# Mutating a minibinder against a flavin reductase like protein

The target is a flavin reductase like domain-containing protein from unclassified Elusimicrobiota.

Target sequence: MVQERKKIIDAVNKITYGLYVLSSVSNDGKINGQICNTIFQITSIPLRVAVGINKQNYTFELIKESGVFAINVLKQSQIDFVPIFGLKSGRTMNKFENLKYHPGFTKSPILDDILSWMECKIVSGMTADCGTHTLFIADVVDGFTVSNEEPLTYKYYRDSRTK

Starting binder sequence: MFDLDFSGFDNEELLDEFLERAREAGGSEDEAELLEMYFIQNDMTPEQFREYLKELWDELQESQ

All structures and binding outcomes here are computed predictions, untested by experiment.

## Variant 1: E33->V/Q48->Y

In the starting design, our first reference, binder E33 forms a salt bridge with target R158, and binder Q48 hydrogen-bonds to target R91 and the Q56 backbone. The pair of mutations is predicted to impair binding. No reliable complex emerges, perhaps because valine cannot pair with arginine and tyrosine is too bulky to replace glutamine.

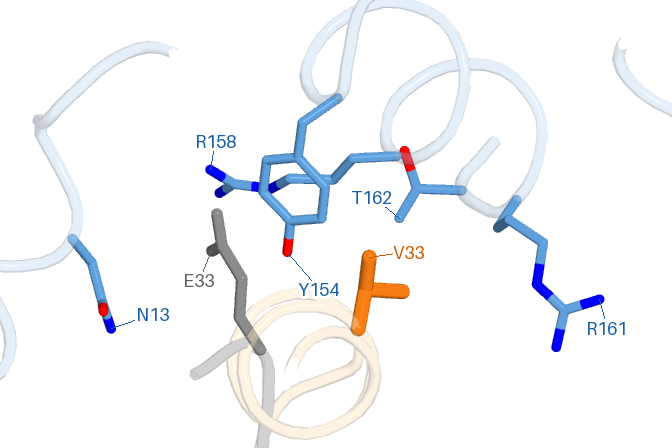
E33->V near target Y154 and R158, with the old side chain gray, the new one orange and target residues blue. Throughout, dashed lines are the polar contacts of just the one model drawn; a bond that most other predictions lack is treated as absent in the text.

## Variant 2: E36->D/M44->E

Binder E36 pairs with target R161, while loop residue M44 rests against target Q56. This variant is computed to be unfavorable, and its placement is uncertain. Aspartate keeps the charge but may lack the reach, and glutamate puts a charge where methionine offered nonpolar contact.

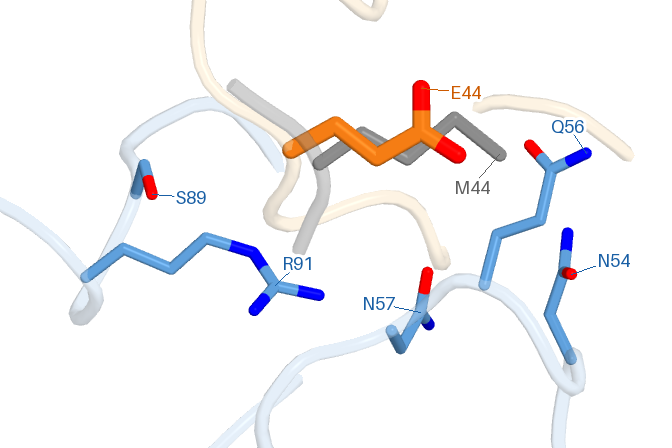
M44->E near target N54, Q56 and N57.

## Variant 3: D30->N/F39->H/Q48->V

Binder D30 sits near the like-charged target D10, F39 grazes target G86 and L87, and Q48 bonds to target Q56 and R91. The result is a predicted loss, without a dependable binding geometry. Neutralizing D30 should ease repulsion, so the cost may lie in the other mutations.

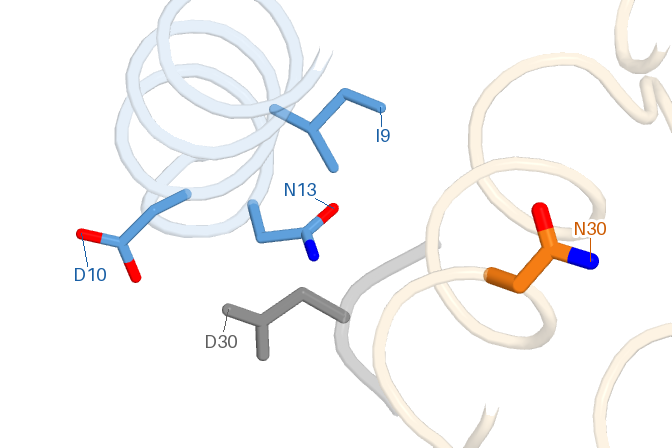
D30->N, overlaid on the reference pose, near target I9, D10 and N13.

## Variant 4: L34->M/N42->V

Binder L34, in helix 2, leans on target I9, and loop residue N42 makes a backbone hydrogen bond with target G86. The mutations are predicted to improve binding greatly, and this variant becomes the reference.

Both contacts persist. Elsewhere, binder N11 bonds to the target L87 backbone and binder Y38 settles against target T38. The binder may be seated better, though the mutated residues' own contacts do not explain the gain.

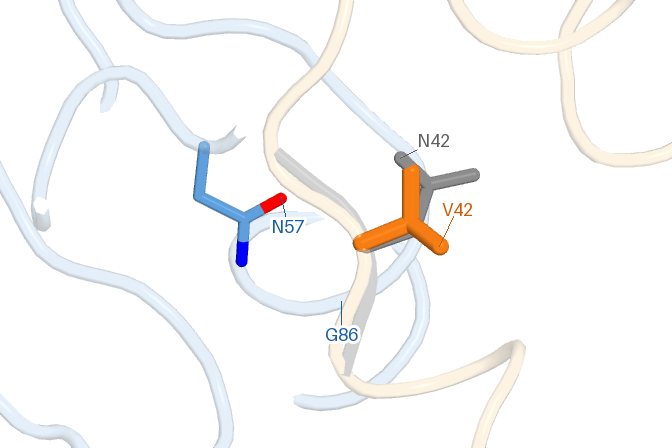
N42->V near target N57 and G86.

## Variant 5: E12->F/M44->S

Binder E12, in helix 1, touches target L87, and M44 touches target Q56. A large predicted loss follows. F12 spreads across target P83, G86 and L87, but S44 leaves Q56, and binder Y38 and Q41 lose hold of target T38. The added nonpolar contact apparently cannot offset these losses.

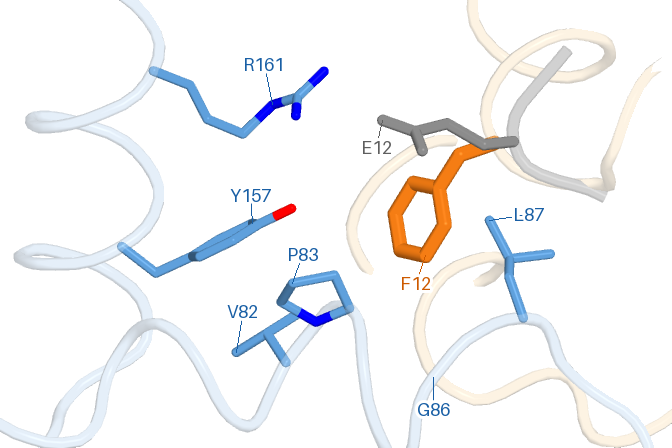
E12->F near target P83, G86 and L87.

## Variant 6: Q48->Y/Y52->A

In helix 3, binder Q48 bonds to target Q56 and R91, while Y52 bonds to target N54 and lies against T132. This combination is computed to be strongly unfavorable, with no trustworthy pose. Losing both the glutamine amide and the ring at 52 plausibly loosens this helix from the target.

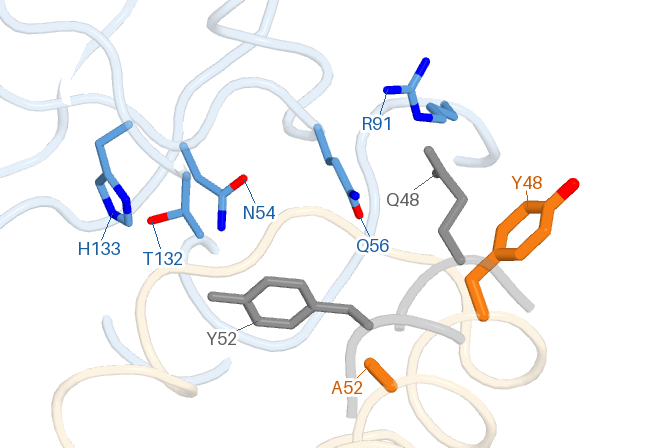
Q48->Y/Y52->A near target N54, Q56, R91 and T132.

## Variant 7: D16->N/D30->S

Binder D16 now only brushes target R161, and D30 still faces target D10. The variant is predicted to improve binding and is carried forward.

N16 stays marginal, whereas S30 hydrogen-bonds to target D10 and keeps the backbone bond to N13. Turning repulsion into a hydrogen bond is the likeliest reason, although the mutations are not tested apart.

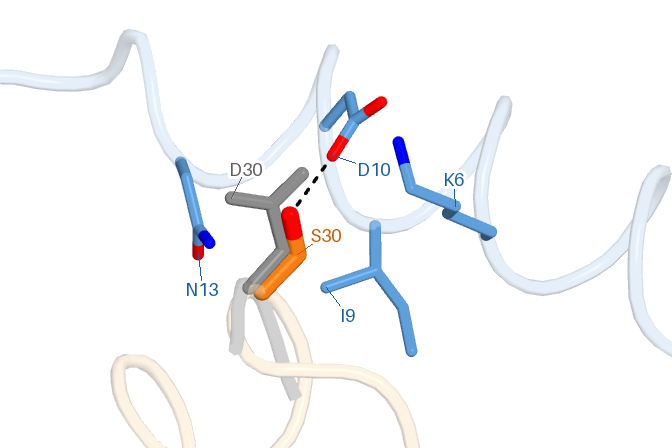
D30->S near target D10 and N13.

## Variant 8: E33->P/D43->L

Binder E33 touches target R158 and bonds through its backbone to Y154. Loop residue D43 hydrogen-bonds to target N32, T59 and nearby backbone, and pairs with K95. The predicted loss is large, and the binder finds no settled position. Leucine cannot satisfy those polar partners, and proline may distort helix 2.

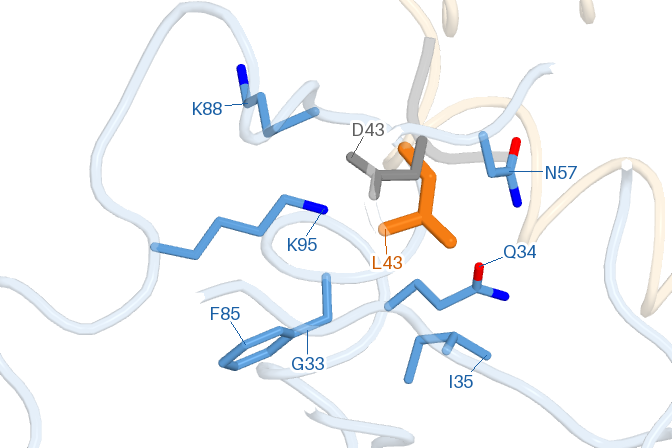
D43->L, overlaid on the reference pose, near target Q34, N57 and K95.

## Variant 9: M34->S/D43->H/T45->Q

Binder M34 covers target I9, D43 occupies the polar site by target K95, and T45 touches target R91. Together the mutations are predicted to impair binding severely, leaving the complex ill-defined. Histidine lacks aspartate's charge and compact shape, and serine probably leaves I9 uncovered.

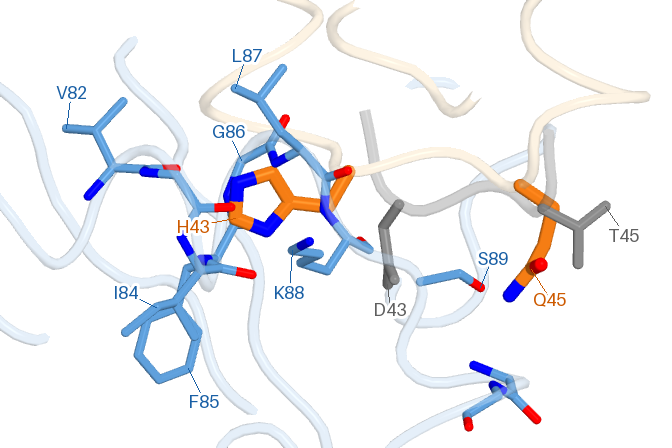
D43->H/T45->Q, overlaid on the reference pose, near target K88, S89 and R91.

## Variant 10: M37->R/V42->Q

Binder M37 nestles among target Y17, N37 and Y154, while V42 skims the target loop around G86. The change is computed to be unfavorable.

R37 keeps those neighbors and adds a hydrogen bond to target N13, and Q42 bonds to G86 backbone to backbone, but binder Y52 leaves target T132. Burying a charge among tyrosines may cost more than the new bonds return.

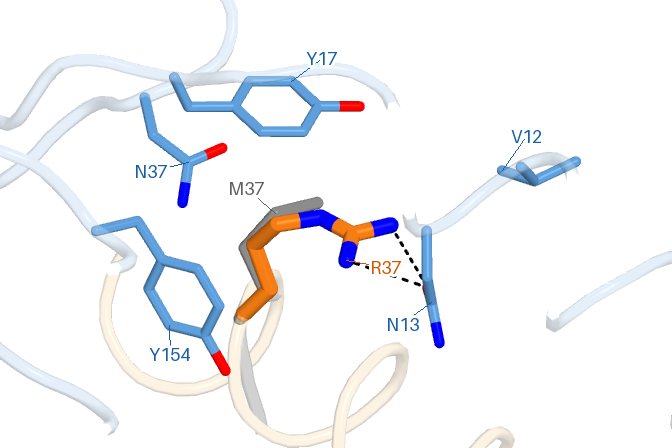
M37->R near target N13, Y17, N37 and Y154.

## Variant 11: G26->Y/D43->I/Y52->D

Binder G26 lies in a loop just within reach of target V2, D43 holds its polar network, and Y52 rests on target T132. The outcome is a large predicted loss, with no credible docking. This again suggests that position 43 needs its carboxylate, though the other mutations could also contribute.

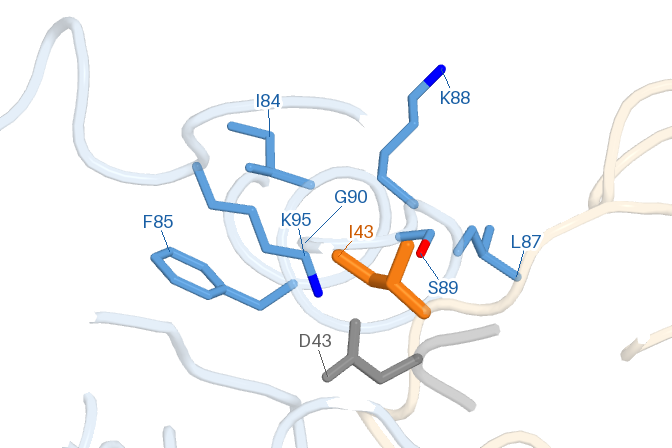
D43->I, overlaid on the reference pose, near target K88, S89, G90 and K95.

## Variant 12: E29->K/E33->K/E36->A

These binder glutamates line helix 2: E29 grazes target R158, E33 lies against it, and E36 forms salt bridges with R158 and R161. Replacing them is computed to be highly unfavorable, and the pose becomes unreliable. An acidic face turned basic probably repels the target's arginines.

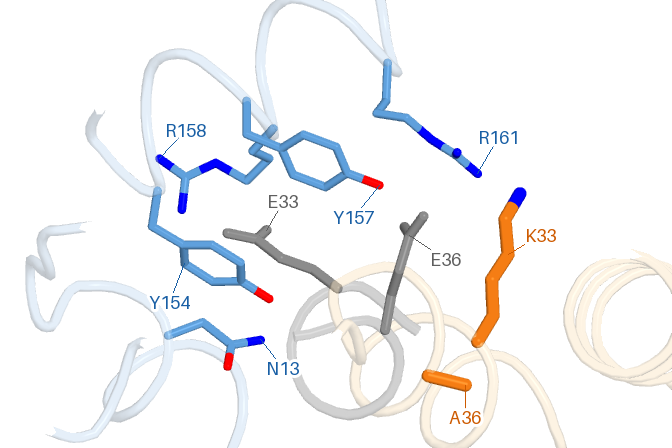
E33->K/E36->A near target Y154, R158 and R161.

## Variant 13: E36->T/Y52->F

Binder E36 pairs with target R158 and R161, and Y52 contacts target T132. The variant is predicted to impair binding sharply. T36 and F52 make only glancing contacts, and binder Y38 and Q41 slip off target T38. Binder E33 picks up a salt bridge to R158, which seemingly cannot compensate.

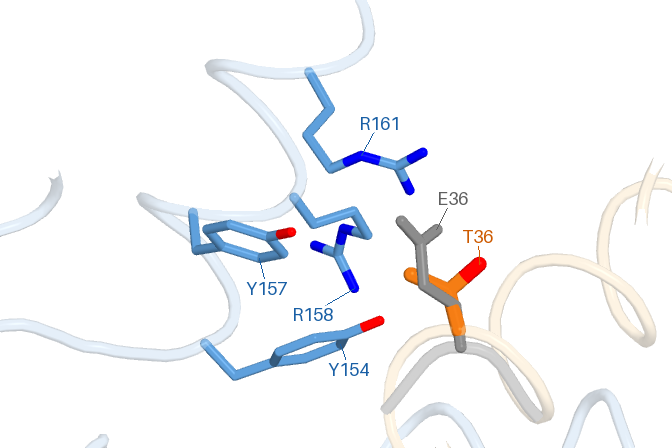
E36->T near target Y154, R158 and R161.

## Variant 14: S7->E/N11->M/L15->M

Binder S7 has no lasting target contact, while N11 and L15 in helix 1 scarcely reach target L87. This is a predicted gain, and the variant becomes the reference.

Both methionines close against L87, and the binder V42 backbone bonds to it, while E7 stays clear. Binder E33 takes over the R158 salt bridge from E36. Flexible nonpolar side chains likely help by burying the target leucine.

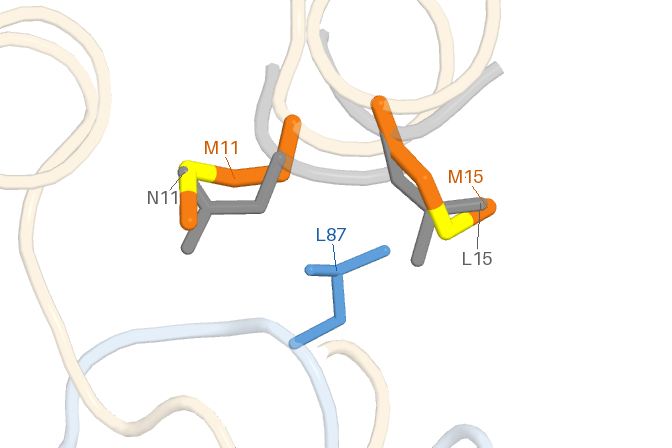
N11->M/L15->M near target L87.

## Variant 15: S28->H/E31->M/F39->L

Binder S28 touches target K6, E31 pairs with target R5 and lies against I9, and F39 brushes target L87. The set is computed to be very unfavorable, yielding no convincing complex. Methionine forfeits the salt bridge, and histidine may crowd K6.

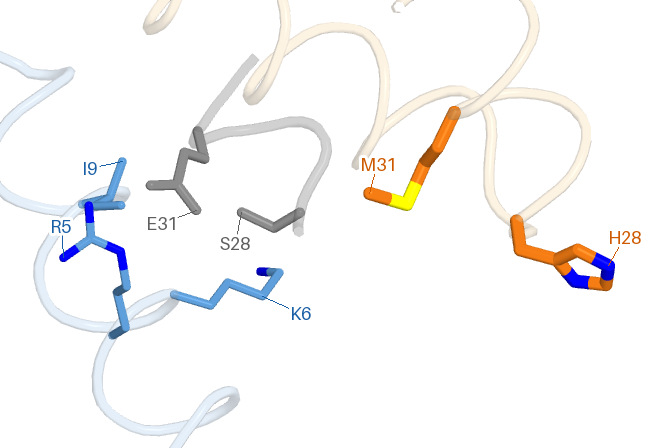
S28->H/E31->M, overlaid on the reference pose, near target R5, K6 and I9.

## Variant 16: E31->Y/Q41->L/Y52->K

Binder E31 pairs with target R5, Q41 lies along target I35 and C36 while hydrogen-bonding to N37 and T38, and Y52 meets target T132. A large predicted loss results.

Y31 shifts to target V2, and K52 makes no steady contact. L41 still fills its site but cannot form side-chain hydrogen bonds, and binder Y38 leaves target T38 and H133. Shape alone is probably insufficient at 41, although all three positions lose interactions.

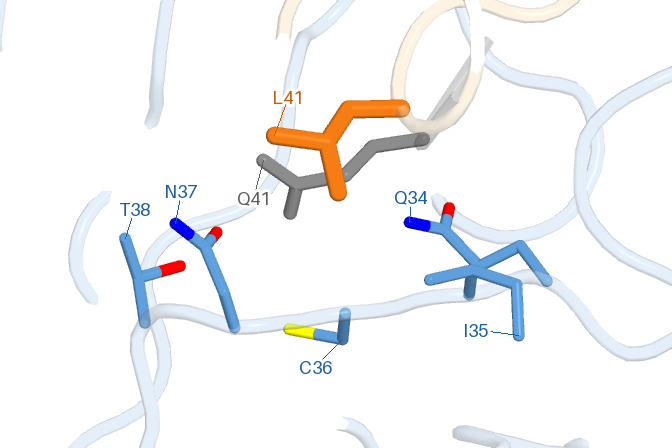
Q41->L near target I35, C36, N37 and T38.

## Variant 17: S30->D/M34->L

Binder S30 hydrogen-bonds to target D10, and M34 covers target I9. Restoring the starting residues is predicted to impair binding greatly, and no stable placement is found. Renewed repulsion from D10 may contribute, but it cannot be the whole explanation, since the starting design docks with both residues.

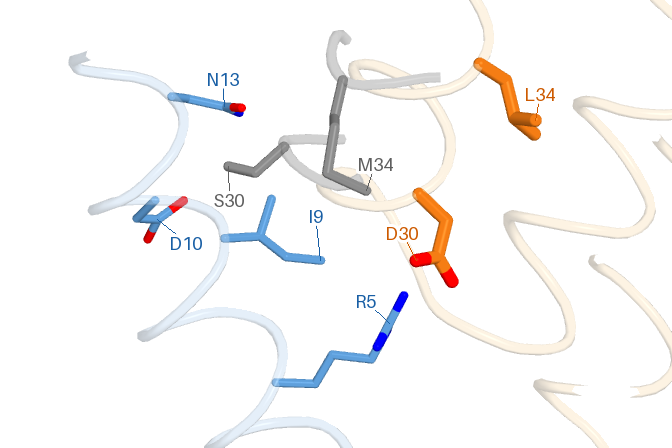
S30->D/M34->L, overlaid on the reference pose, near target I9 and D10.

## Variant 18: E33->D/Y38->Q

Binder E33 pairs with target R158, and Y38 lies against target T38 and H133. Predicted binding is essentially unchanged, so the reference stays. D33 loses the salt bridge, while Q38 hydrogen-bonds to H133 and binder M34 reaches target V12. These changes may cancel, or neither original side chain may be essential.

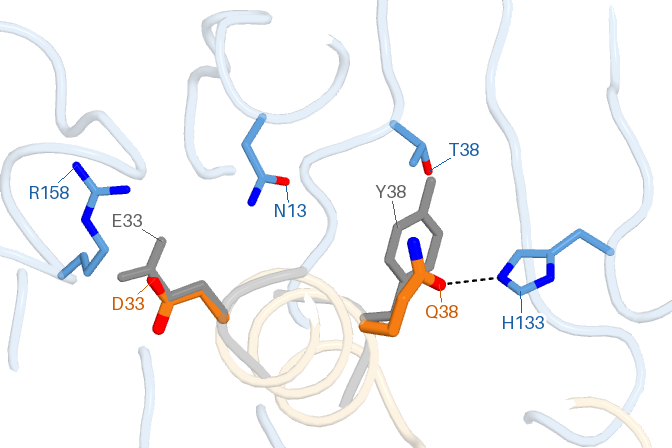
E33->D/Y38->Q near target T38, H133 and R158.

## The final design

Variant 14 is the best overall, with a confidently modelled interface and a large predicted gain over the start. It carries S7->E/N11->M/L15->M/D16->N/D30->S/L34->M/N42->V.

Final binder sequence: MFDLDFEGFDMEELMNEFLERAREAGGSESEAEMLEMYFIQVDMTPEQFREYLKELWDELQESQ

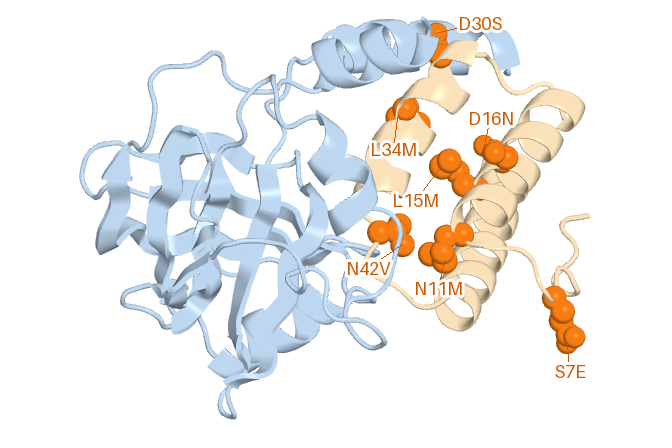
The final complex, with the target pale blue, the binder pale orange and side chains that differ from the start as orange spheres.

## What this target wants

Because mutations arrive in groups, each preference is an inference. At the center, the predictions favor polar anchors: aspartate at binder 43 for target N32, T59 and K95, and glutamine at binder 41 for target N37 and T38.

Around them, they favor nonpolar contact: methionines at binder 11 and 15 against target L87, at 34 against I9, at 37 among Y17 and Y154, and at 44 beside Q56. Binder I40 adds contact with target Y154 and Y157, and valine suits binder 42, whose backbone bonds to the target loop. In helix 3, they favor keeping binder Q48 and Y52, facing target Q56 and T132.

Charges are best matched locally, with glutamate at binder 31 for target R5, glutamate at 36 near target R158 and R161, and a small neutral hydrogen-bond donor at 30 for target D10. Binder 33 and 38 together tolerate aspartate and glutamine.

The predictions argue against nonpolar replacements for the polar anchors, an acid facing target D10, lysines facing target R158, a charge at binder 37, and shorter side chains at binder 36 or 44.